Engineer: The target is putative sporulation initiation phosphotransferase F.

Target sequence: MPQETEIPVLASHMGNNETVMIIDDVAEQIEIATVILKKLGYRAVSASSGEEAITYLKSASVDILILDMVMEPGMDGLDTYKKILEIHPGQKAVIVSGYAENNRVKQLQRLGATHYVKKPYTIDKIGKALKEALEK

Starting binder: RRRRRRRRRRRRRRRSDERLLRIFRRAKRFYRAALRVLLFYLAFGPDSGGPGSGRIREIFEILYRILKRVARAFDRRERELLQ

Structure prediction before any mutation:
């Protein structure tokens, strides 16, 4: 058996208390993402649907989204992001998707969500993507 | 008088739906617990560093996708039962 050790603390990917909104229809994914974000030094808010996220964002703002591409029922990630941009032009986002980039992911990237992480994601991958997206 | 029979049939159907919801909710707790364990491992567990670790993570990623599909199917069915 190869020797596997716990990965060291991710100091290079730490946030600075930015508010991150997790938009994902899977409750367990929201729970784990919230733990990841707290460990990385972010504030976490969540929405279980595109519609819920849009409702929240009409009266509040966040620094960046973790946006799931496939949500059921209702709006997918692209539809959701388009509506969010009407409320908050230039809203930063990291796209998360289960497989390879497709046409809808490419459309999101052209709209401004330039960073992509394949699901299931790790704390290292999501931390790197968030830091890069926030710095640009 | 015939209306009482129709009302009793509606009550029996509602009770049957309630039993199905209990079964689905118990199954839902099980697969949600399993999904949480898989997501925790995939988020915080060791990355591949040798032949065995890469295969184990690959297997867990497959299980995650299966459980996610099962979870979504159960959630969809539960919504149908609640209307």
């Amino acid at each position: 058996m190869p020797q596997e050790t716990e990965i060291p603390v991710l100091a290079s990917h730490m946030g600075n208390n930015e508010t991150v909104m997790i938009i994902d229809d899977v409750a367990e994914q929201i729970e784990i993402a919230t733990v990841i974000l707290k460990k990385l030094g972010y504030r976490a808010v969540s929405a279980s649907s595109g519609e819920e996220a849009i409702t929240y964002l009409k009266s509040a703002s966040v620094d960046i989204l973790i946006l799931d591409m496939v949500m059921e029922p209702g709006m997918d990630g692209l539809d959701t992001y388009k509506k969010i941009l009407e409320i908050h032009p230039g809203q930063k986002a990291v796209i998360v998707s289960g497989y390879a980039e497709n046409n809808r992911v490419k459309q999101l990237q052209r709209l401004g969500a330039t960073h992509y992480v394949k699901k299931p994601y790790t704390i290292d991958k999501i931390g790197k993507a968030l830091k890069e997206a926030l710095e640009k | 008088r015939r209306r009482r029979r129709r009302r009793r049939r509606r009550r029996r159907r509602r009770r049957s739906d309630e039993r199905l919801l209990r079964i689905f909710r118990r199954a839902k707790r099980f697969y949600r617990a399993a999904l949480r364990v898989l997501l925790f491992y995939l988020a915080f567990g060791p990355d591949s560093g040798g032949p065995g670790s890469g295969r184990i993570r690959e297997i867990f990623e497959i299980l995650y996708r299966i459980l996610k599909r099962v979870a979504r199917a159960f959630d969809r069915r539960e919504r149908e039962l609640l209307q």

Analyst: All structures and binding outcomes here are computed predictions, not measurements.

Engineer: The first trial changes the binder's leucine 35 to asparagine, phenylalanine 44 to tyrosine, serine 53 to arginine and arginine 65 to glutamate. What happens?

Analyst: Predicted affinity is far lower, so the starting design stays the reference. Originally, binder Leu35 rests against target Glu28, and binder Phe44 against target Val35, Ile36, Lys39 and Ile123. Adding polar groups to these contacts may be costly, but the variant has no reliable placement, and no single edit can be blamed.

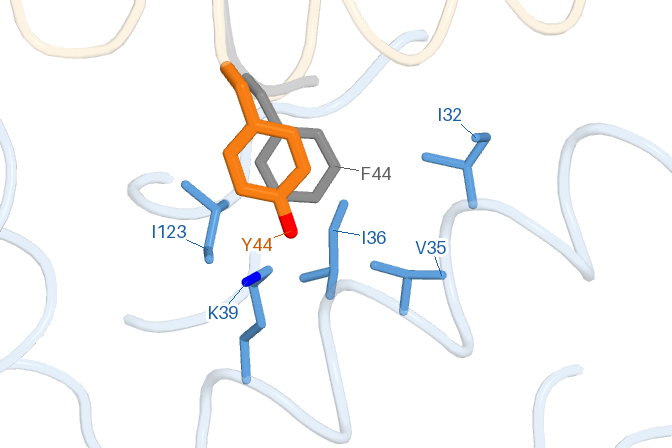
Phenylalanine 44 to tyrosine, with the old side chain gray, the new one orange, and target Ile32, Val35, Ile36, Lys39 and Ile123 blue. In every panel, a dashed line is a polar contact in that particular model; only those that persist from model to model count as bonds in the text.

Engineer: What about arginine 36 to serine with arginine 65 to phenylalanine?

Analyst: Predicted binding is about the same, and neither edit is kept. Binder position 36 loses its salt bridge to target Glu31. Binder Phe65 removes a positive charge near target Lys118 and lies against target Gly98, Lys119 and Pro120. The loss and gain may cancel.

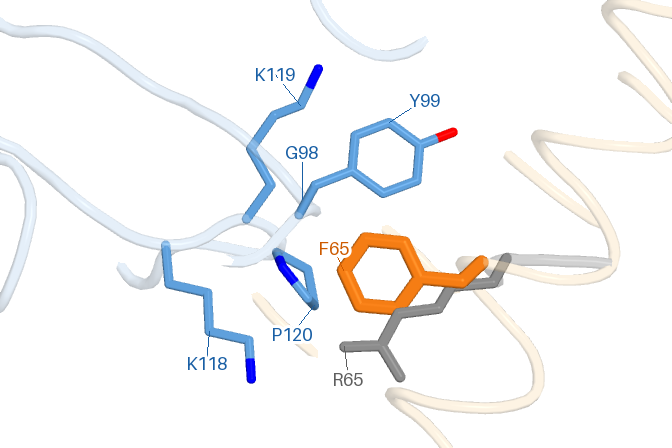
Arginine 65 to phenylalanine, beside target Gly98, Lys118, Lys119 and Pro120.

Engineer: And arginine 32 to isoleucine alone?

Analyst: It is predicted to weaken binding. Arg32, in the binder's first helix, both leans on target Glu28 and forms a salt bridge with it. Isoleucine cannot pair with that charge, a likely explanation, although the variant's position on the target is uncertain.

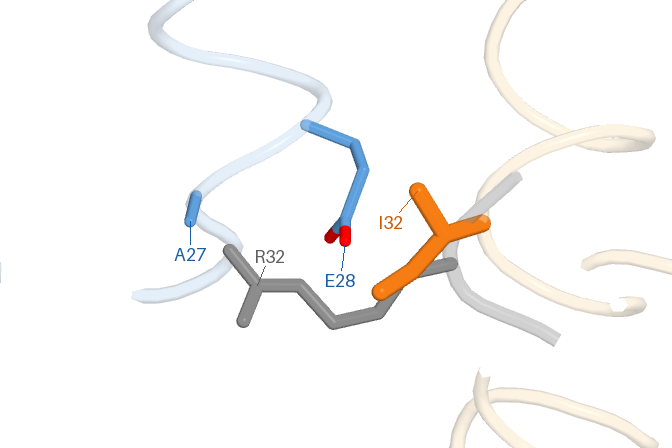
Arginine 32 to isoleucine, with target Ala27 and Glu28.

Engineer: How does tyrosine 64 to asparagine fare?

Analyst: It underperforms in silico. Tyr64, in the binder's second helix, sits against target Pro120. Aromatic rings make good partners for proline, and the small, polar asparagine probably cannot replace that surface. The variant's model is too uncertain to show new contacts.

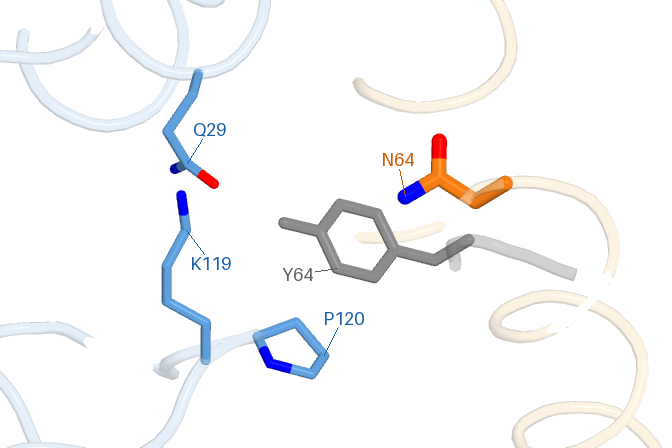
Tyrosine 64 to asparagine, superimposed on the earlier design's pose, with target Gln29, Lys119 and Pro120.

Engineer: What does phenylalanine 44 to leucine do?

Analyst: Predicted affinity is essentially unchanged, and the reference keeps Phe44. Binder Leu44 still reaches target Lys39 and Ile123, but trades target Val35 and Ile36 for Ile32. Binder Ala43 also replaces binder Leu39 against target Ile32. This largely nonpolar patch seems to accept either hydrophobic side chain.

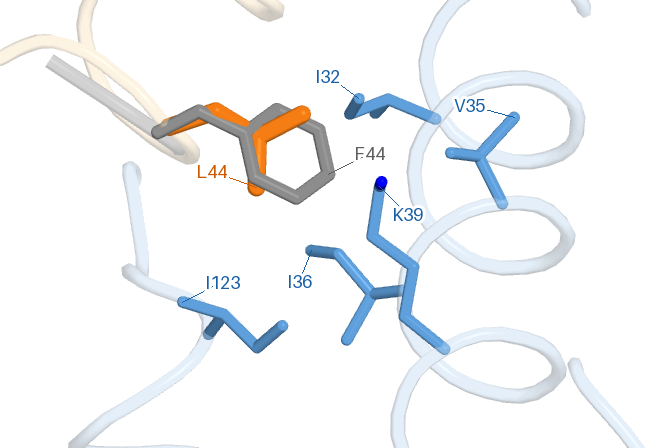
Phenylalanine 44 to leucine, among target Ile32, Val35, Ile36, Lys39 and Ile123.

Engineer: Next is alanine 71 to valine.

Analyst: The predicted effect is positive, and this becomes the reference. Neither side chain at this second-helix position holds a contact with the target. Neighboring binder Arg72 gains a salt bridge to target Glu72, so the benefit may be indirect.

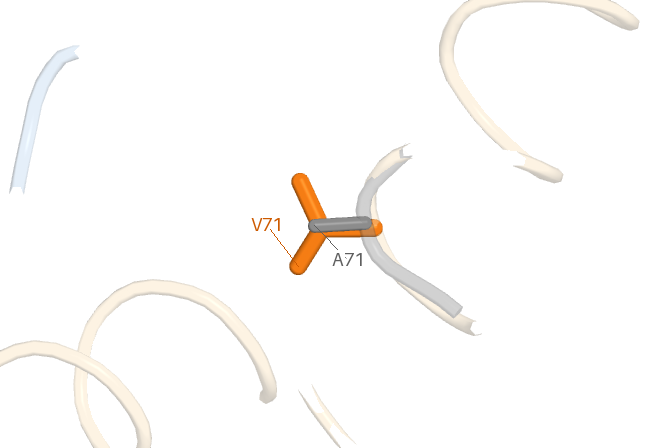
Alanine 71 to valine, with no target residue near enough to draw.

Engineer: From there, what about glycine 45 to threonine and arginine 72 to lysine?

Analyst: The pair is predicted to bind better, and both carry forward. Thr45, in the binder's loop, grazes target Thr122, while binder Phe40 gains contact with target Glu31 and Val35. Binder Lys72 keeps the salt bridge to target Asp25, but loses arginine's contacts with target Glu72 and the backbone of Val70. The added packing may outweigh those losses, though neither edit can be credited alone.

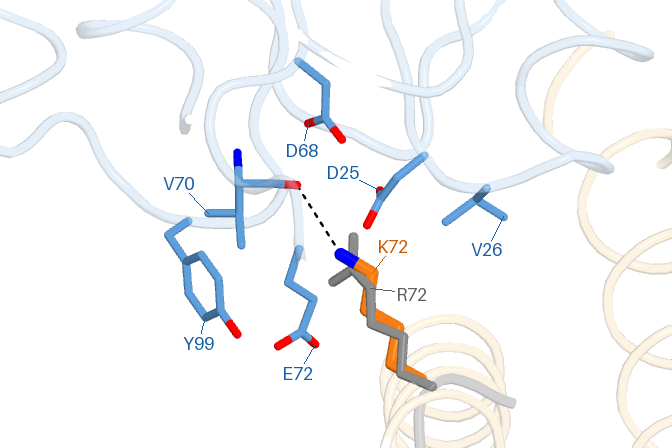
Arginine 72 to lysine, near target Asp25, Asp68, Val70 and Glu72.

Engineer: Now tyrosine 41 to tryptophan, aspartate 47 to glutamate and arginine 65 to histidine?

Analyst: This outperforms the reference in silico and replaces it. In the binder's loop, Glu47 retains the salt bridge to target Lys125 and adds packing against that residue and target Thr122, plausibly through its longer reach. Binder His65 settles against target Gly98, which arginine only brushes, and probably brings less positive charge near the target's lysines. Binder position 41 has no stable target contact either way. The individual contributions are unresolved.

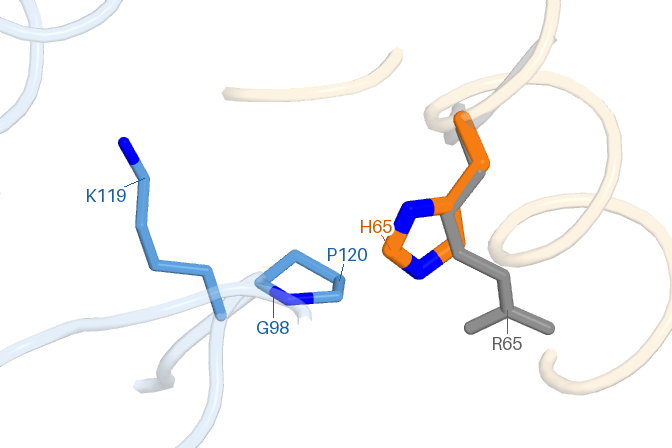
Arginine 65 to histidine, with target Gly98, Lys119 and Pro120.

Engineer: What happens when phenylalanine 44 to leucine comes with arginine 79 to tyrosine?

Analyst: Predicted affinity is lower, so both are dropped. Binder Leu44 shifts its contacts as before, while binder Tyr79 loses arginine's contact with target Pro73. Since the leucine edit alone is neutral in an earlier reference, the tyrosine is the likelier cause.

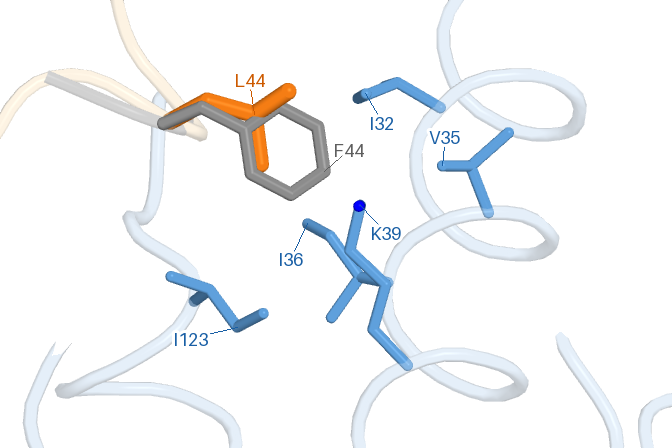
Phenylalanine 44 to leucine, shown with target Ile32, Val35, Ile36, Lys39 and Ile123.

Engineer: And leucine 39 to alanine, phenylalanine 40 to leucine and glycine 52 to alanine?

Analyst: Together they are predicted to weaken binding. Binder Leu39, in the first helix, lies across target Glu28 and Gln29, whereas alanine only skims target Ile32. Binder Leu40 maintains contact with target Ile32, and binder position 52 has no stable target contact. New hydrogen bonds appear, including one from binder Tyr64 to target Gln29, but apparently do not make up for the lost packing.

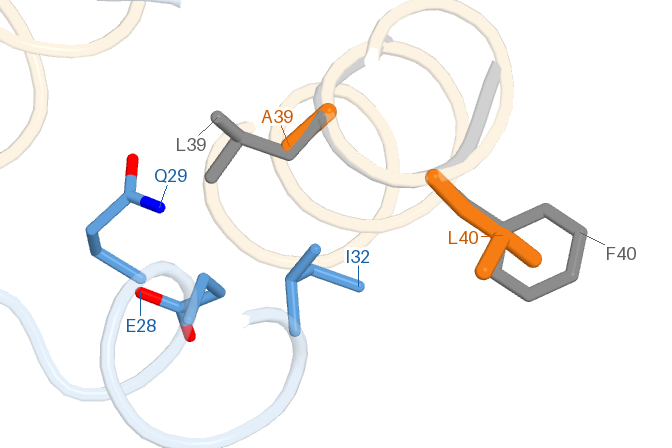
Leucine 39 to alanine and phenylalanine 40 to leucine, with target Glu28, Gln29 and Ile32.

Engineer: How about leucine 39 to threonine with glutamate 61 to methionine?

Analyst: The predicted effect is negative. Binder Thr39 meets target Ile32 but gives up target Glu28 and Gln29. Binder Met61 rests on target Pro120 just as glutamate does. That points toward the shorter, more polar threonine as the cost, without isolating it.

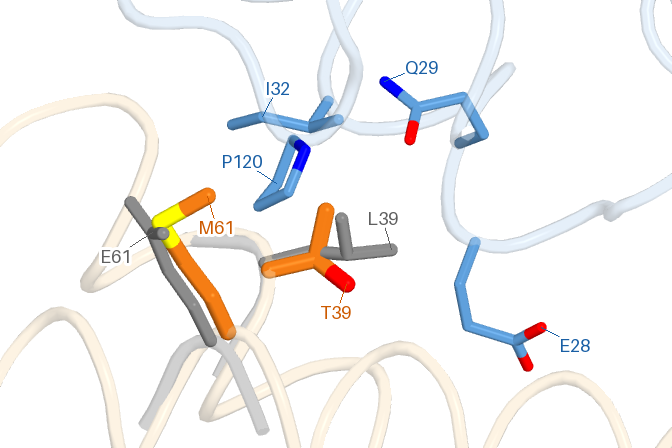
Leucine 39 to threonine and glutamate 61 to methionine, with target Glu28, Gln29, Ile32 and Pro120.

Engineer: What comes of phenylalanine 24 to leucine, lysine 68 to asparagine, phenylalanine 74 to tyrosine and aspartate 75 to asparagine?

Analyst: Predicted affinity is higher, and all four enter the reference. Binder Asn68 has less contact with target Val26, but removes a positive charge near target Lys119. Binder Asn75 lightly touches target Asp25, where a neutral amide may suit better than an acid. Binder positions 24 and 74 make no lasting target contact. Elsewhere, binder Ala43 gains packing with target Ile36, and binder Lys72 with target Val26. Reduced repulsion is plausible, but the credit belongs to the set.

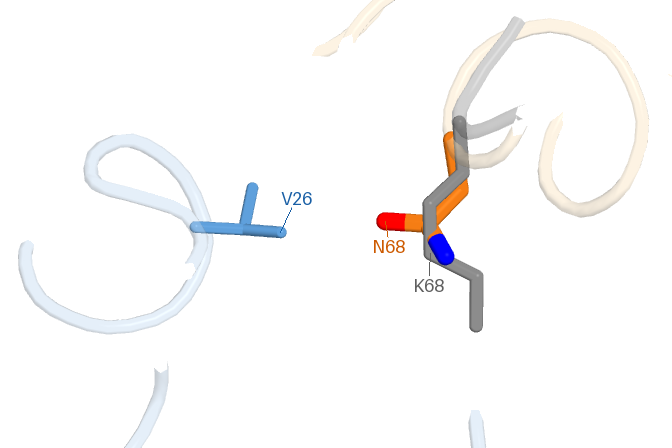
Lysine 68 to asparagine, beside target Val26.

Engineer: Next come leucine 39 to isoleucine, alanine 43 to tyrosine, glutamate 47 to aspartate and lysine 72 to histidine.

Analyst: This variant is predicted to bind far worse. Binder Tyr43 touches more of the target than alanine does, yet loses the backbone hydrogen bond to target Ile123, perhaps because its bulk holds the chains apart. Binder Ile39 loses target Gln29. Binder Asp47 no longer forms a salt bridge with target Lys125, and binder His72 retains only a hydrogen bond to target Asp25. Any of these losses could contribute.

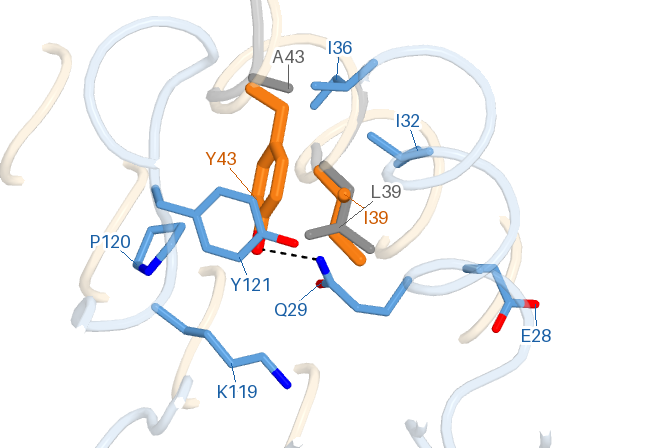
Alanine 43 to tyrosine and leucine 39 to isoleucine, with target Glu28, Gln29, Ile32, Ile36, Pro120 and Tyr121.

Engineer: What about arginine 36 to phenylalanine, leucine 39 to valine, alanine 43 to serine and asparagine 68 to aspartate?

Analyst: It underperforms in silico by a wide margin. Binder Phe36 lies along the target helix but forfeits the salt bridge to target Glu31. Binder Val39 reaches only target Ile32. Binder Ser43 keeps the backbone hydrogen bond but loses packing with target Ile32 and Ile36, nonpolar neighbors that probably suit a hydroxyl poorly. Binder position 68 still just grazes target Val26. The damage may be cumulative.

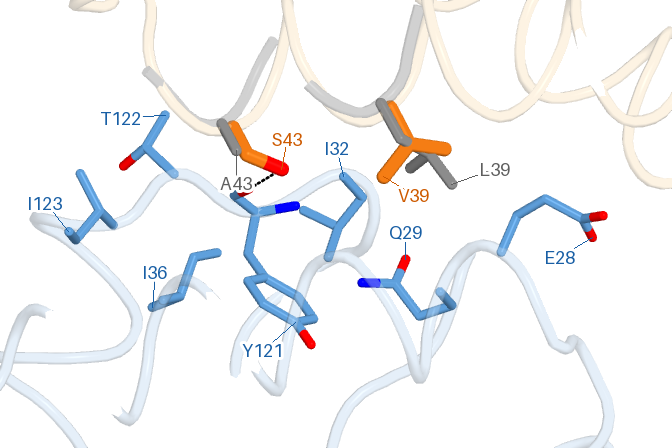
Alanine 43 to serine and leucine 39 to valine, with target Glu28, Gln29, Ile32, Ile36 and Ile123.

Engineer: And arginine 1 to proline, alanine 27 to glutamate and phenylalanine 40 to leucine?

Analyst: The predicted effect is neutral, and the reference stands. Binder positions 1 and 27 do not steadily engage the target. Binder Leu40 keeps target Ile32 while losing target Val35, suggesting some tolerance for a smaller hydrophobic residue there.

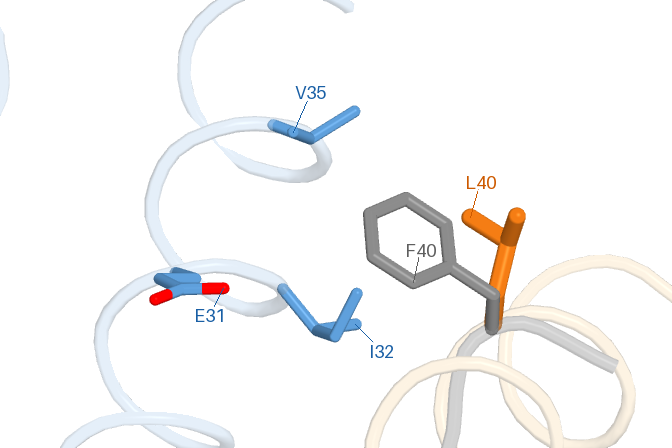
Phenylalanine 40 to leucine, near target Glu31, Ile32 and Val35.

Engineer: What does leucine 39 to alanine do alongside arginine 79 to tyrosine?

Analyst: The combination is predicted to bind worse. Binder Ala39 loses target Glu28 and Gln29 and scarcely reaches target Ile32. Binder Tyr79 stays against target Pro73 but cannot form arginine's salt bridge to target Glu72. Both losses plausibly matter.

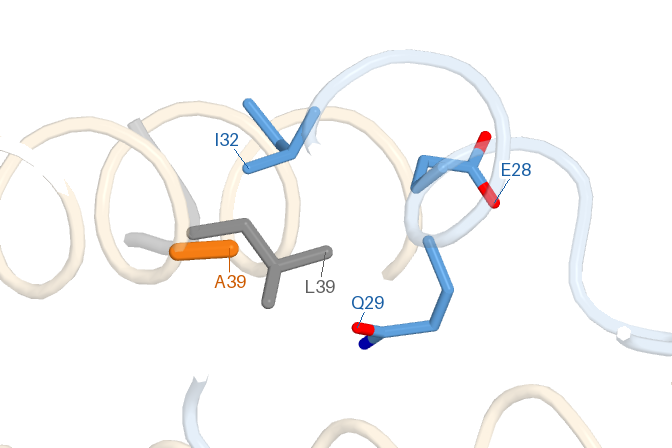
Leucine 39 to alanine, with target Glu28, Gln29 and Ile32.

Engineer: Which design is best overall?

Analyst: The reference from the twelfth trial, which is predicted to bind far better than the start. It carries Leu24, Trp41, Thr45, Glu47, His65, Asn68, Val71, Lys72, Tyr74 and Asn75, and its interface is modeled with confidence.

Final binder: RRRRRRRRRRRRRRRSDERLLRILRRAKRFYRAALRVLLFWLAFTPESGGPGSGRIREIFEILYHILNRVVKAYNRRERELLQ

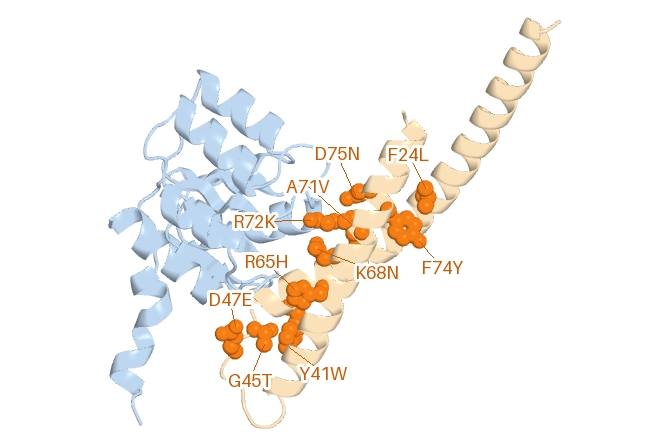
The whole final complex, with the target pale blue, the binder pale orange, and side chains that differ from the start as orange spheres.

Engineer: So what does this target want from a binder?

Analyst: The predictions favor a hydrophobic center with matched charges around it. At binder position 39 they favor leucine, spanning target Glu28, Gln29 and Ile32. Every replacement there underperforms, though always alongside other edits. Binder position 43 appears to need something small and nonpolar, with its backbone bonded to target Ile123. Binder positions 40 and 44 accept phenylalanine or leucine against the target's nonpolar helix face, while binder Tyr64 supplies a ring against target Pro120.

Around that center, the favored design pairs binder Arg32 and Arg36 with target Glu28 and Glu31, binder Lys72 with target Asp25, binder Arg76 and Arg79 with target Glu72, and binder Glu47 with target Lys125. Mostly from combined edits, the predictions suggest avoiding positive charge near target Lys118 and Lys119, short or beta-branched residues at binder position 39, bulky or polar ones at binder position 43, and giving up salt bridges without a compensating gain.